The starting design is a nanobody (VHH) modelled against a chagasin domain-containing protein of the proteinase inhibitor I42 family from Nocardia; the target sequence may represent a single domain. All structures and outcomes here are computed, and none has been tested in the laboratory.

Target: MVRMTLTATVGEVFEIDLKSTPTTGYRWQPTDLPAGIELTESTFTPIPDAEPGDGGTQHFRLRGTTRGHYTIEFRLERSWNNEAVDTHTTDIDIT

Starting design: QVQLQESGGGLEQAGDSLRLSCAASGLPISRYSMGWFRQAPGKEREFVAYIGSSGSLLYYTNSVKGRFTISRDNAKNTVYLQMNSLKPEDTAVYYCARLLFFNGAEEPSNWDYWGQGTQVTVSS

Predicted complex (target, then binder):
């Protein structure tokens, strides 16, 4: 998807699913979540029939607590030193 | 056996309404984001609407905002597109699809199942 502004309803949980290869030492982390957006859960699901070194999906469940316009940033970081090598941003309207 | 099946297309007049359905069989969609796309003759397939797995996260392309509504019924394993105030430029084959990864939506492989499409024709 090209850069898009999504919408979600205040108080309702929504999910952002990011492709991840954590065995390479990199994981997505939300960065400086704006006031009005909270992370409620973060889980990982490996691909079916995964072998060591295979990836999966990081599931981020979030909730907007205040109506507004937000940019949510995730950084792909090395797990041992938090060096960031990529960024994913999502523009979202909480209504 | 395992597929997305669109239905509900037809010939309509401008200003009419139409509801499309996308039923999944042998394929769970309840934990997945879903989208509607359309392809007019001689044009590339374009993105129309998106709905997250919980039904809460939504997107509409600008040309359909305020006229189209995407919804889902996870108990029926079905996604809907309510199309109001139809215009001739809405004429296209409409497809539903399942998304695996949000951060790779520009990659064709991240839409892992597609329906066969349903024709919507709107005459002026």
């Amino acid at each position: 998807m090209v850069r898009m502004t999504l919408t979600a309803t205040v108080g309702e949980v929504f999910e952002i699913d990011l492709k991840s290869t954590p065995t390479t030492g990199y994981r997505w982390q939300p960065t400086d979540l704006p006031a009005g957006i909270e992370l409620t859960e973060s889980t990982f699901t490996p691909i079916p029939d995964a072998e060591p070194g295979d990836g999966g999906t990081q599931h981020f469940r979030l909730r907007g607590t205040t109506r507004g316009h937000y940019t949510i940033e995730f950084r792909l970081e090395r797990s041992w030193n938090n060096e960031a090598v990529d960024t994913h941003t999502t523009d979202i309207d909480i209504t | 056996q395992v597929q997305l099946q669109e239905s509900g297309g037809g010939l309509e007049q401008a200003g009419d309404s139409l509801r499309l359905s996308c039923a999944a069989s042998g394929l769970p969609i309840s934990r997945y984001s879903m989208g509607w796309f359309r392809q007019a003759p001689g044009k590339e397939r374009e993105f129309v609407a998106y709905i997250g797995s919980s039904g809460s996260l939504l997107y509409y392309t600008n040309s359909v905002k305020g006229r189209f509504t995407i919804s889902r019924d996870n108990a029926k394993n079905t996604v809907y597109l309510q199309m109001n105030s139809l215009k001739p430029e809405d004429t296209a084959v409409y497809y539903c699809a399942r998304l695996l990864f949000f951060n790779g939506a520009e990659e064709p492989s991240n839409w892992d199942y597609w329906g066969q499409g349903t024709q919507v024709t709107v005459s002026s």

Numbering is sequential along each chain rather than following an antibody scheme. The binder meets two target strands backbone to backbone: its CDR2 residue L58 hydrogen bonds to T7, and its CDR3 residue F102 to D17. Binder Y50, L57, Y59 and F102 surround target L6, while binder F47 and A105 reach target M4 and M1, respectively. Each mutant is made from the working design, the best so far, and compared with it.

## Mutant 1: L100I, F101Y

With L100I and F101Y in CDR3, predicted affinity is lower. Neither leucine nor isoleucine at binder position 100 holds a steady contact, and Y101 lies against target K19 just as F101 does. The contacts do not explain the decline, and the starting design stays.

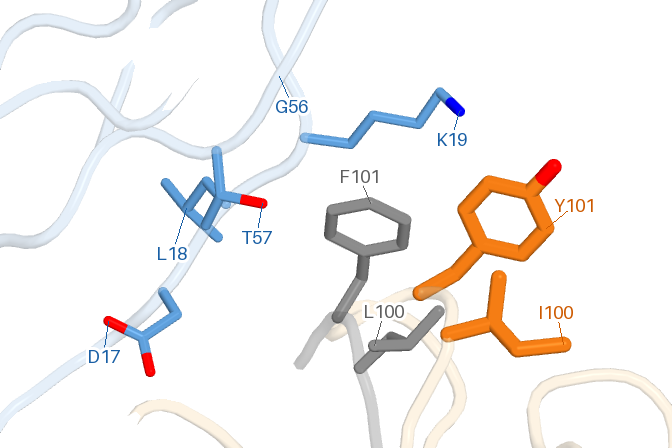
F101Y and L100I near target D17, K19 and T57, with old side chains gray, new ones orange and target residues blue. Here and below, any dashes link polar atoms that lie close in one sampled model; the text goes by what most predictions agree on, which may be fewer bonds.

## Mutant 2: L58K, L100R

This mutant, carrying L58K and L100R, is predicted to bind worse. Binder K58 keeps the backbone bond to target T7, R100 only grazes target T57, and binder Y59 and E106 add packing on target T5 and M4. The loss has no evident source in these contacts.

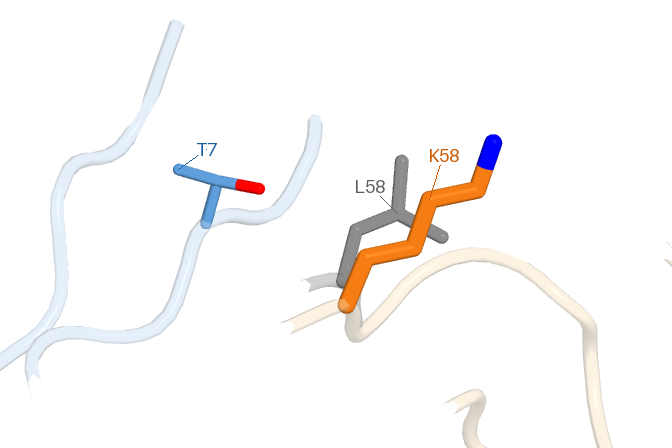
L58K beside target T7.

## Mutant 3: Y50G, Y59R

Y50G and Y59R together make binding far less likely, by the model, which finds no reliable placement. In the working design, binder Y50 covers target M1 and L6, and Y59 covers target M4 and L6. Replacing one ring with glycine and the other with a charged chain probably uncovers this hydrophobic patch.

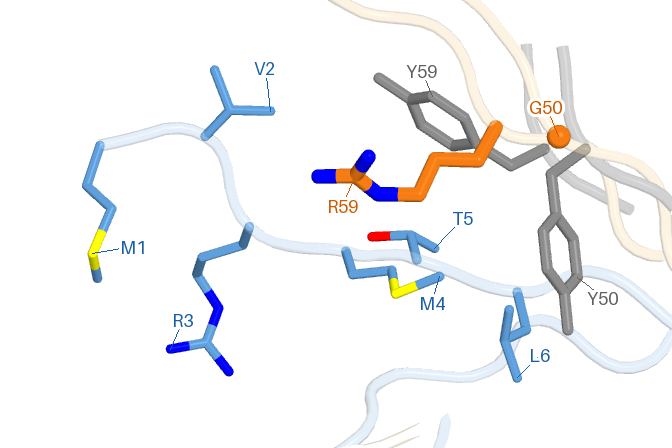
Y59R and Y50G along target M1 to L6.

## Mutant 4: L58K, F102L, A105I

Predicted affinity falls with L58K, F102L and A105I. Binder L102 still meets target L6 and I16 and adds M4, but misses H88 and T90; position 105 moves its contact from target M1 to M4. Binder F47 loses target M4 and Y50 loses target L6, which may outweigh the contacts gained by binder S56 and Y59.

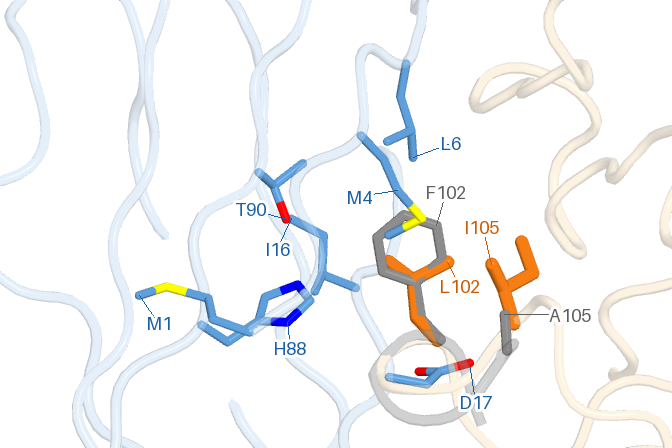
F102L and A105I among target M1, M4, L6, I16 and H88.

## Mutant 5: L58K, N103T

The pair L58K and N103T is expected to hurt greatly, and the complex cannot be modelled with confidence. Binder N103 ordinarily packs on target L18 and H88 and hydrogen bonds to the K19 backbone. Since earlier K58 mutants keep a defined pose, the short, branched threonine is the likelier cause.

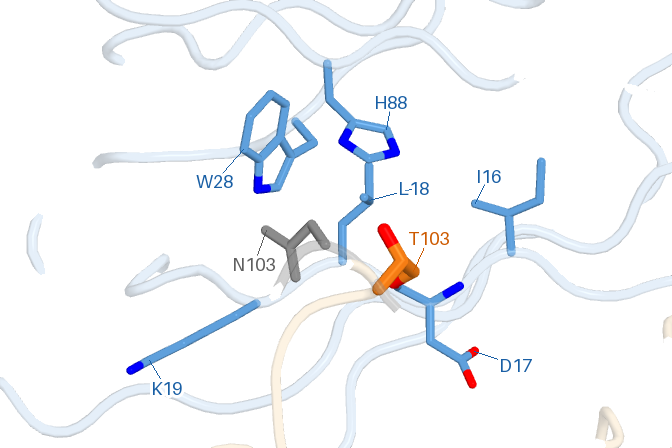
N103T near target L18, K19 and H88.

## Mutant 6: L100R, F101Y, F102L

L100R, F101Y and F102L leave predicted affinity about the same. Binder Y101 adds target T57 to its K19 contact, and R100 brushes T57. Binder L102 gives up target H88 and T90 but retains L6, I16 and the D17 backbone bond, suggesting that an aromatic ring is dispensable there. The starting design is retained.

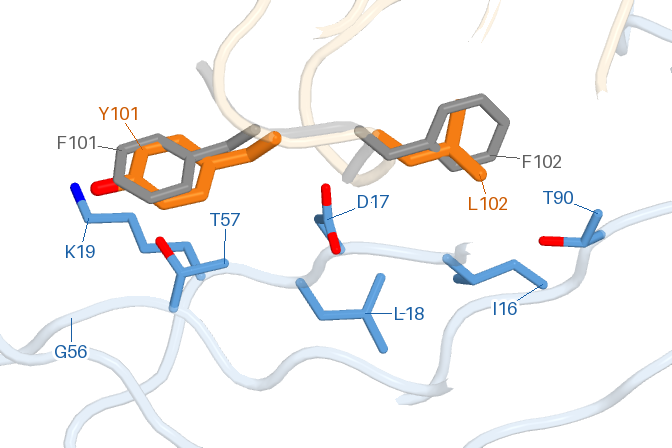
F102L and F101Y near target I16, D17, K19 and T57.

## Mutant 7: Y50F, F102L, E106Q

With Y50F, F102L and E106Q, the nanobody is predicted to bind better. Binder E106 scarcely reaches target M1, whereas Q106 packs on target V2 and M4 and hydrogen bonds to the V2 backbone. Binder F50 trades target M1 for M4 while keeping L6, and L102 loses only target T90. Binder S56 switches its bond from target E12 to the T9 backbone.

A neutral amide and a ring without a hydroxyl plausibly suit the target's greasy N-terminal segment, though no substitution is isolated. All three are carried into the new working design.

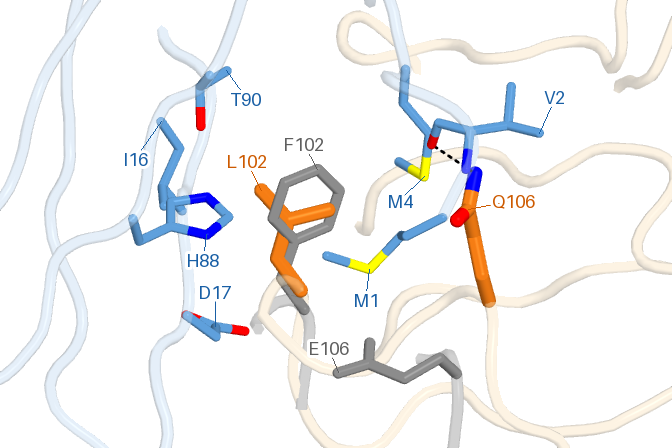
F102L and E106Q with target V2, M4, I16 and H88.

## Mutant 8: L58I, L102M, N103E

Combining L58I, L102M and N103E lowers predicted affinity. The bonds to the target backbone at T7, D17 and K19 survive, but neither M102 nor E103 of the binder packs on target H88, and binder Q106 stops packing on target V2. Thinner packing, or a new charge beside target L18, may be responsible.

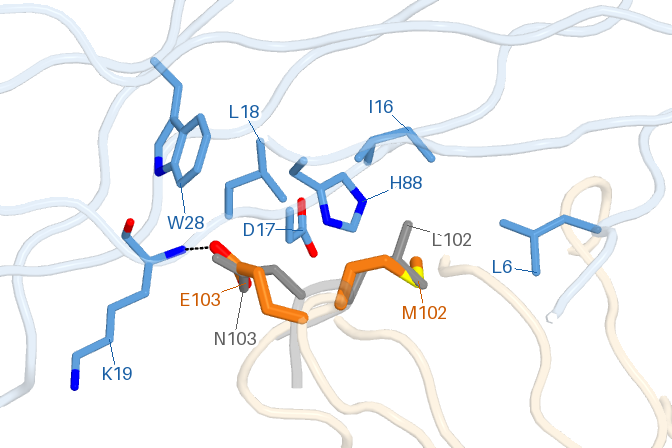
L102M and N103E near target I16, L18, K19 and H88.

## Mutant 9: L58E, F101Q, Q106L

The mutant with L58E, F101Q and Q106L is predicted to bind much worse, with no dependable pose. It removes the binder ring that rests on target K19 and T57 and the amide that bonds to the target V2 backbone. Either loss could matter, as could the new charge at binder position 58.

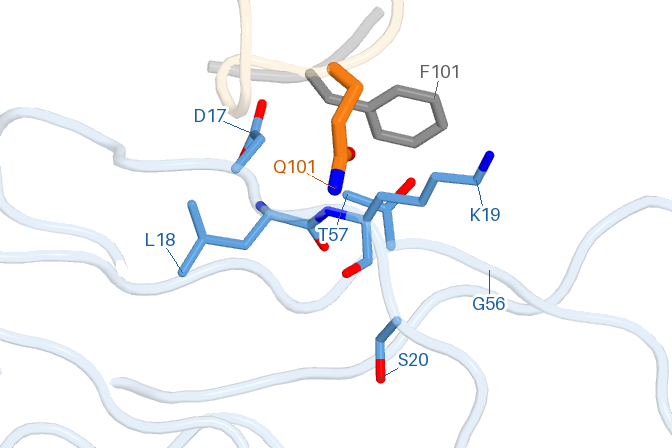
F101Q near target K19 and T57, laid onto the earlier design's pose.

## Mutant 10: S53A, L102P, Q106N

S53A, L102P and Q106N sharply reduce the modelled likelihood of binding, leaving the placement uncertain. Proline lacks a backbone NH, so it probably disrupts the pairing of binder position 102 with target D17. Binder S53 has only a marginal contact with target E15 to lose, while the shorter N106 may fall short of target V2.

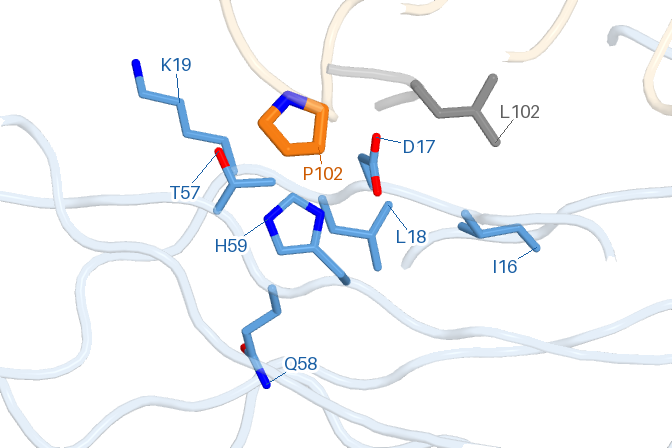
L102P near target I16 and D17, laid onto the earlier design's pose.

## Mutant 11: S56V, L57T, Q106Y

Predicted affinity is much lower for S56V, L57T and Q106Y, and no trustworthy complex emerges. Valine lacks the hydroxyl of binder S56, which bonds to the target T9 backbone, and threonine offers less nonpolar surface than binder L57 to target L6 and F14. These changes may loosen CDR2, though the bulky Y106 could also contribute.

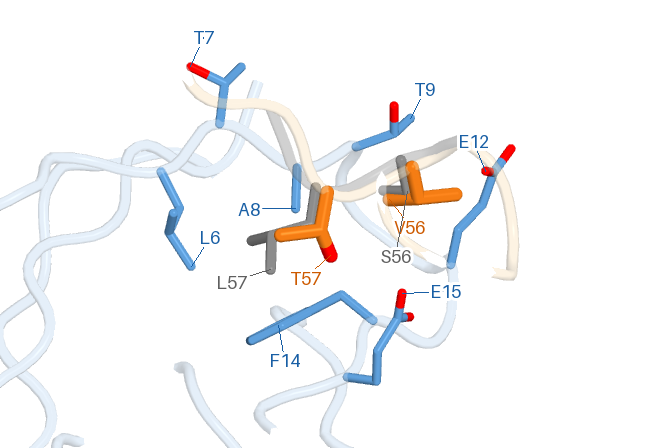
S56V and L57T near target L6, T9, E12 and F14.

## Mutant 12: F50W, L102F, N103S

By the model, F50W, L102F and N103S make the nanobody far less likely to bind, and its position is unresolved. The starting design accommodates F102, so suspicion falls on the other two. Tryptophan may crowd target M4 and L6, and serine may be too short to replace binder N103 against target L18 and H88.

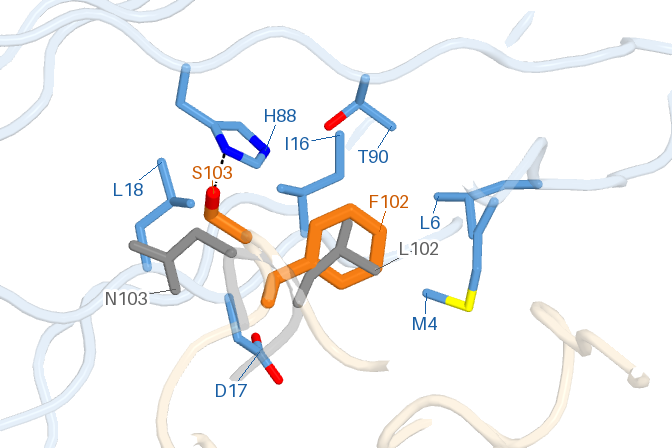
L102F and N103S near target L6, I16, L18 and H88.

## Mutant 13: F101Y, A105Y

F101Y with A105Y raises predicted affinity. Where binder A105 only packs on target M4, Y105 covers both M1 and M4 and hydrogen bonds to the M4 backbone. Binder F47 gains target M1 and Q106 bonds to that residue's backbone, although binder Y59 lets go of target T5 and L6. Binder Y101 keeps target K19 and exchanges T57 for L18.

Methionines pack well against aromatic rings, and mutants 1 and 6 contain F101Y without predicted benefit, so Y105 is the more plausible contributor. Both substitutions enter the working design.

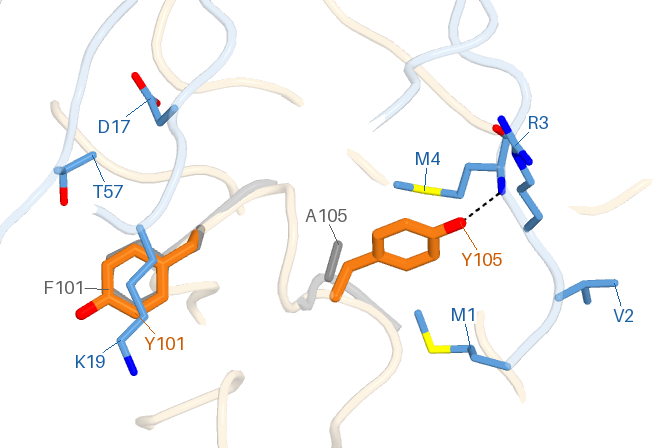
F101Y and A105Y with target M1, M4, K19 and T57.

## Mutant 14: S53W, Y101W

Introducing S53W and Y101W is expected to hurt badly, and the model settles on no pose. In the working design, binder S53 hydrogen bonds to target E15 and Y101 lies on target L18 and K19. Tryptophan removes the serine hydroxyl and may be too large for either site.

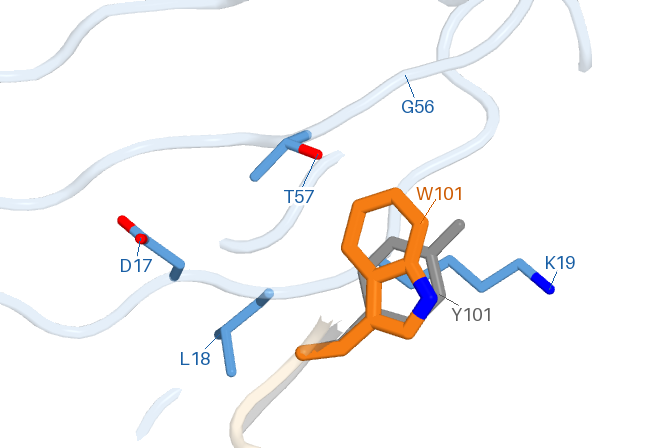
Y101W near target L18, K19 and T57.

## Mutant 15: L58T, L102F, N103S

L58T, L102F and N103S give far lower predicted affinity and no credible placement. The last two recur from mutant 12, now without W50. This again suggests that serine cannot stand in for binder N103 at target L18, K19 and H88, although T58 confounds the comparison.

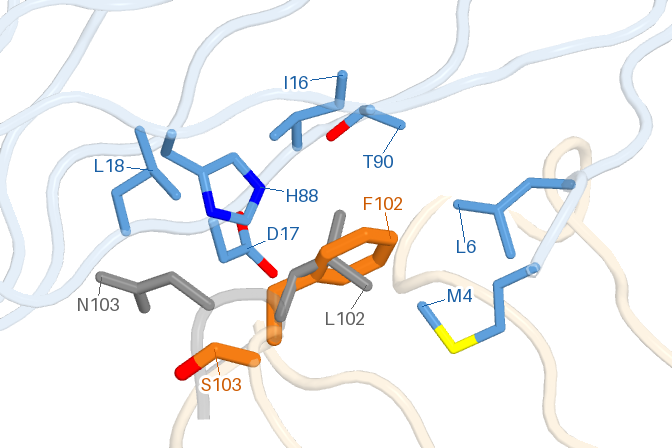
L102F and N103S beside target I16, D17, L18 and H88.

## Mutant 16: L58T, Y105I

A mutant bearing L58T and Y105I is predicted to bind much worse. Binder T58 preserves the backbone bond to target T7, but I105 merely packs on target M4, losing M1 and the hydrogen bond. Binder F47 releases both target methionines and F50 releases M4, while Y59 regains target T5 and L6. The pattern suggests that Y105 helps hold the target's N-terminus against the binder's other rings.

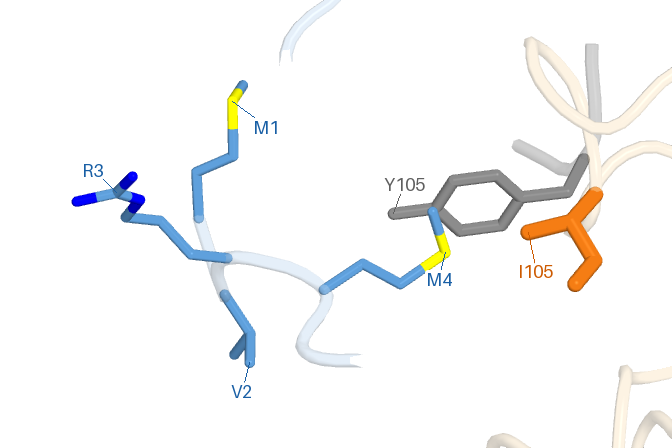
Y105I beside target M1 to M4.

## Mutant 17: L58G, N103D

With L58G and N103D, binding is far less likely in the model, and the arrangement is indeterminate. Glycine may slacken the binder segment paired with target T7. Aspartate matches asparagine in size but places a negative charge against target L18, which may be costly to shield from water.

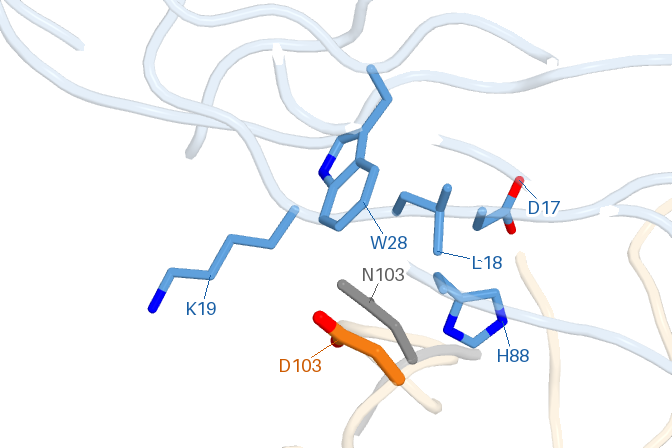
N103D near target L18, K19 and H88.

## Mutant 18: L102H, N103Y

L102H and N103Y are expected to hurt, and the pose shifts. Binder Y103 reaches a broad target patch that includes I16, L18, F74 and H88, and hydrogen bonds to T90, but gives up the K19 bond. Binder H102 stays paired with target D17 while leaving L6, and binder F47 loses target M1 and M4. The new contacts apparently do not repay the lost hydrophobic packing.

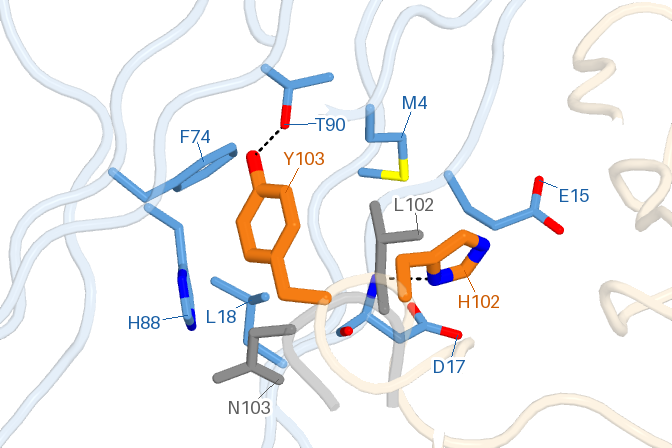
N103Y and L102H among target E15, D17, L18, F74, H88 and T90.

## Mutant 19: S54K, Y59N, N103Y

Predicted affinity drops steeply with S54K, Y59N and N103Y, and no convincing pose remains. Binder S54 only skims target V13 to E15, whereas Y59 packs on target M4. Y103 permits a pose in mutant 18, so losing the Y59 ring or adding the long lysine may account for the further decline.

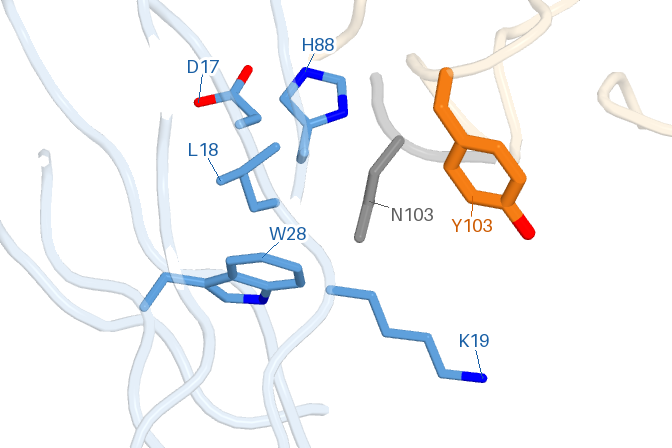
N103Y near target L18, K19 and H88, laid onto the earlier design's pose.

## Final design and target preferences

The best design is mutant 13, which differs from the start by Y50F, F101Y, F102L, A105Y and E106Q. It is predicted to bind far better than the starting design, with moderate confidence in the modelled interface.

Final design: QVQLQESGGGLEQAGDSLRLSCAASGLPISRYSMGWFRQAPGKEREFVAFIGSSGSLLYYTNSVKGRFTISRDNAKNTVYLQMNSLKPEDTAVYYCARLLYLNGYQEPSNWDYWGQGTQVTVSS

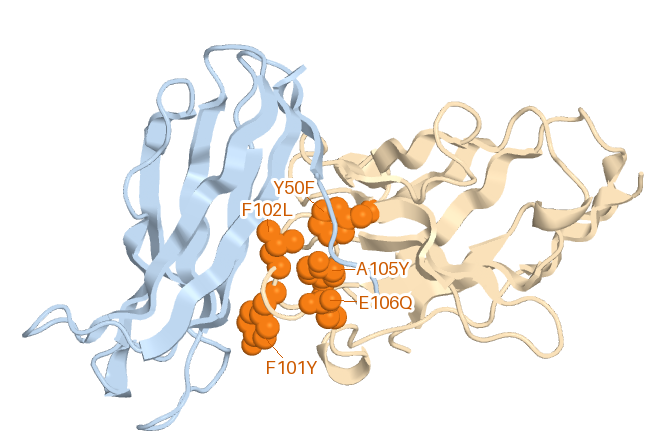
The whole final complex, with the target pale blue, the binder pale orange and side chains that differ from the start as orange spheres.

Because substitutions always come in combination, preferences at single positions are inferences. The predictions favor aromatic cover for target M1, M4 and L6, supplied by binder F37, F47, F50, Y59 and Y105, with Y105 and Q106 also bonding to the target's N-terminal backbone. They favor nonpolar side chains at binder 57 and 102, against target L6, F14 and I16, and intact backbone pairing from binder 58 and 102 to target T7 and D17. Binder 101 suits phenylalanine or tyrosine over target K19, and serines at binder 53 and 56 suit target E15 and E12.

The predictions also favor keeping binder L58 and N103: every mutant that replaces either fares worse, although the contacts do not explain the preference for leucine. Changes to avoid, on this evidence, are proline at binder 102, tryptophan at 50, 53 or 101, and glycine or strongly polar residues in place of the rings at 50, 59 and 101.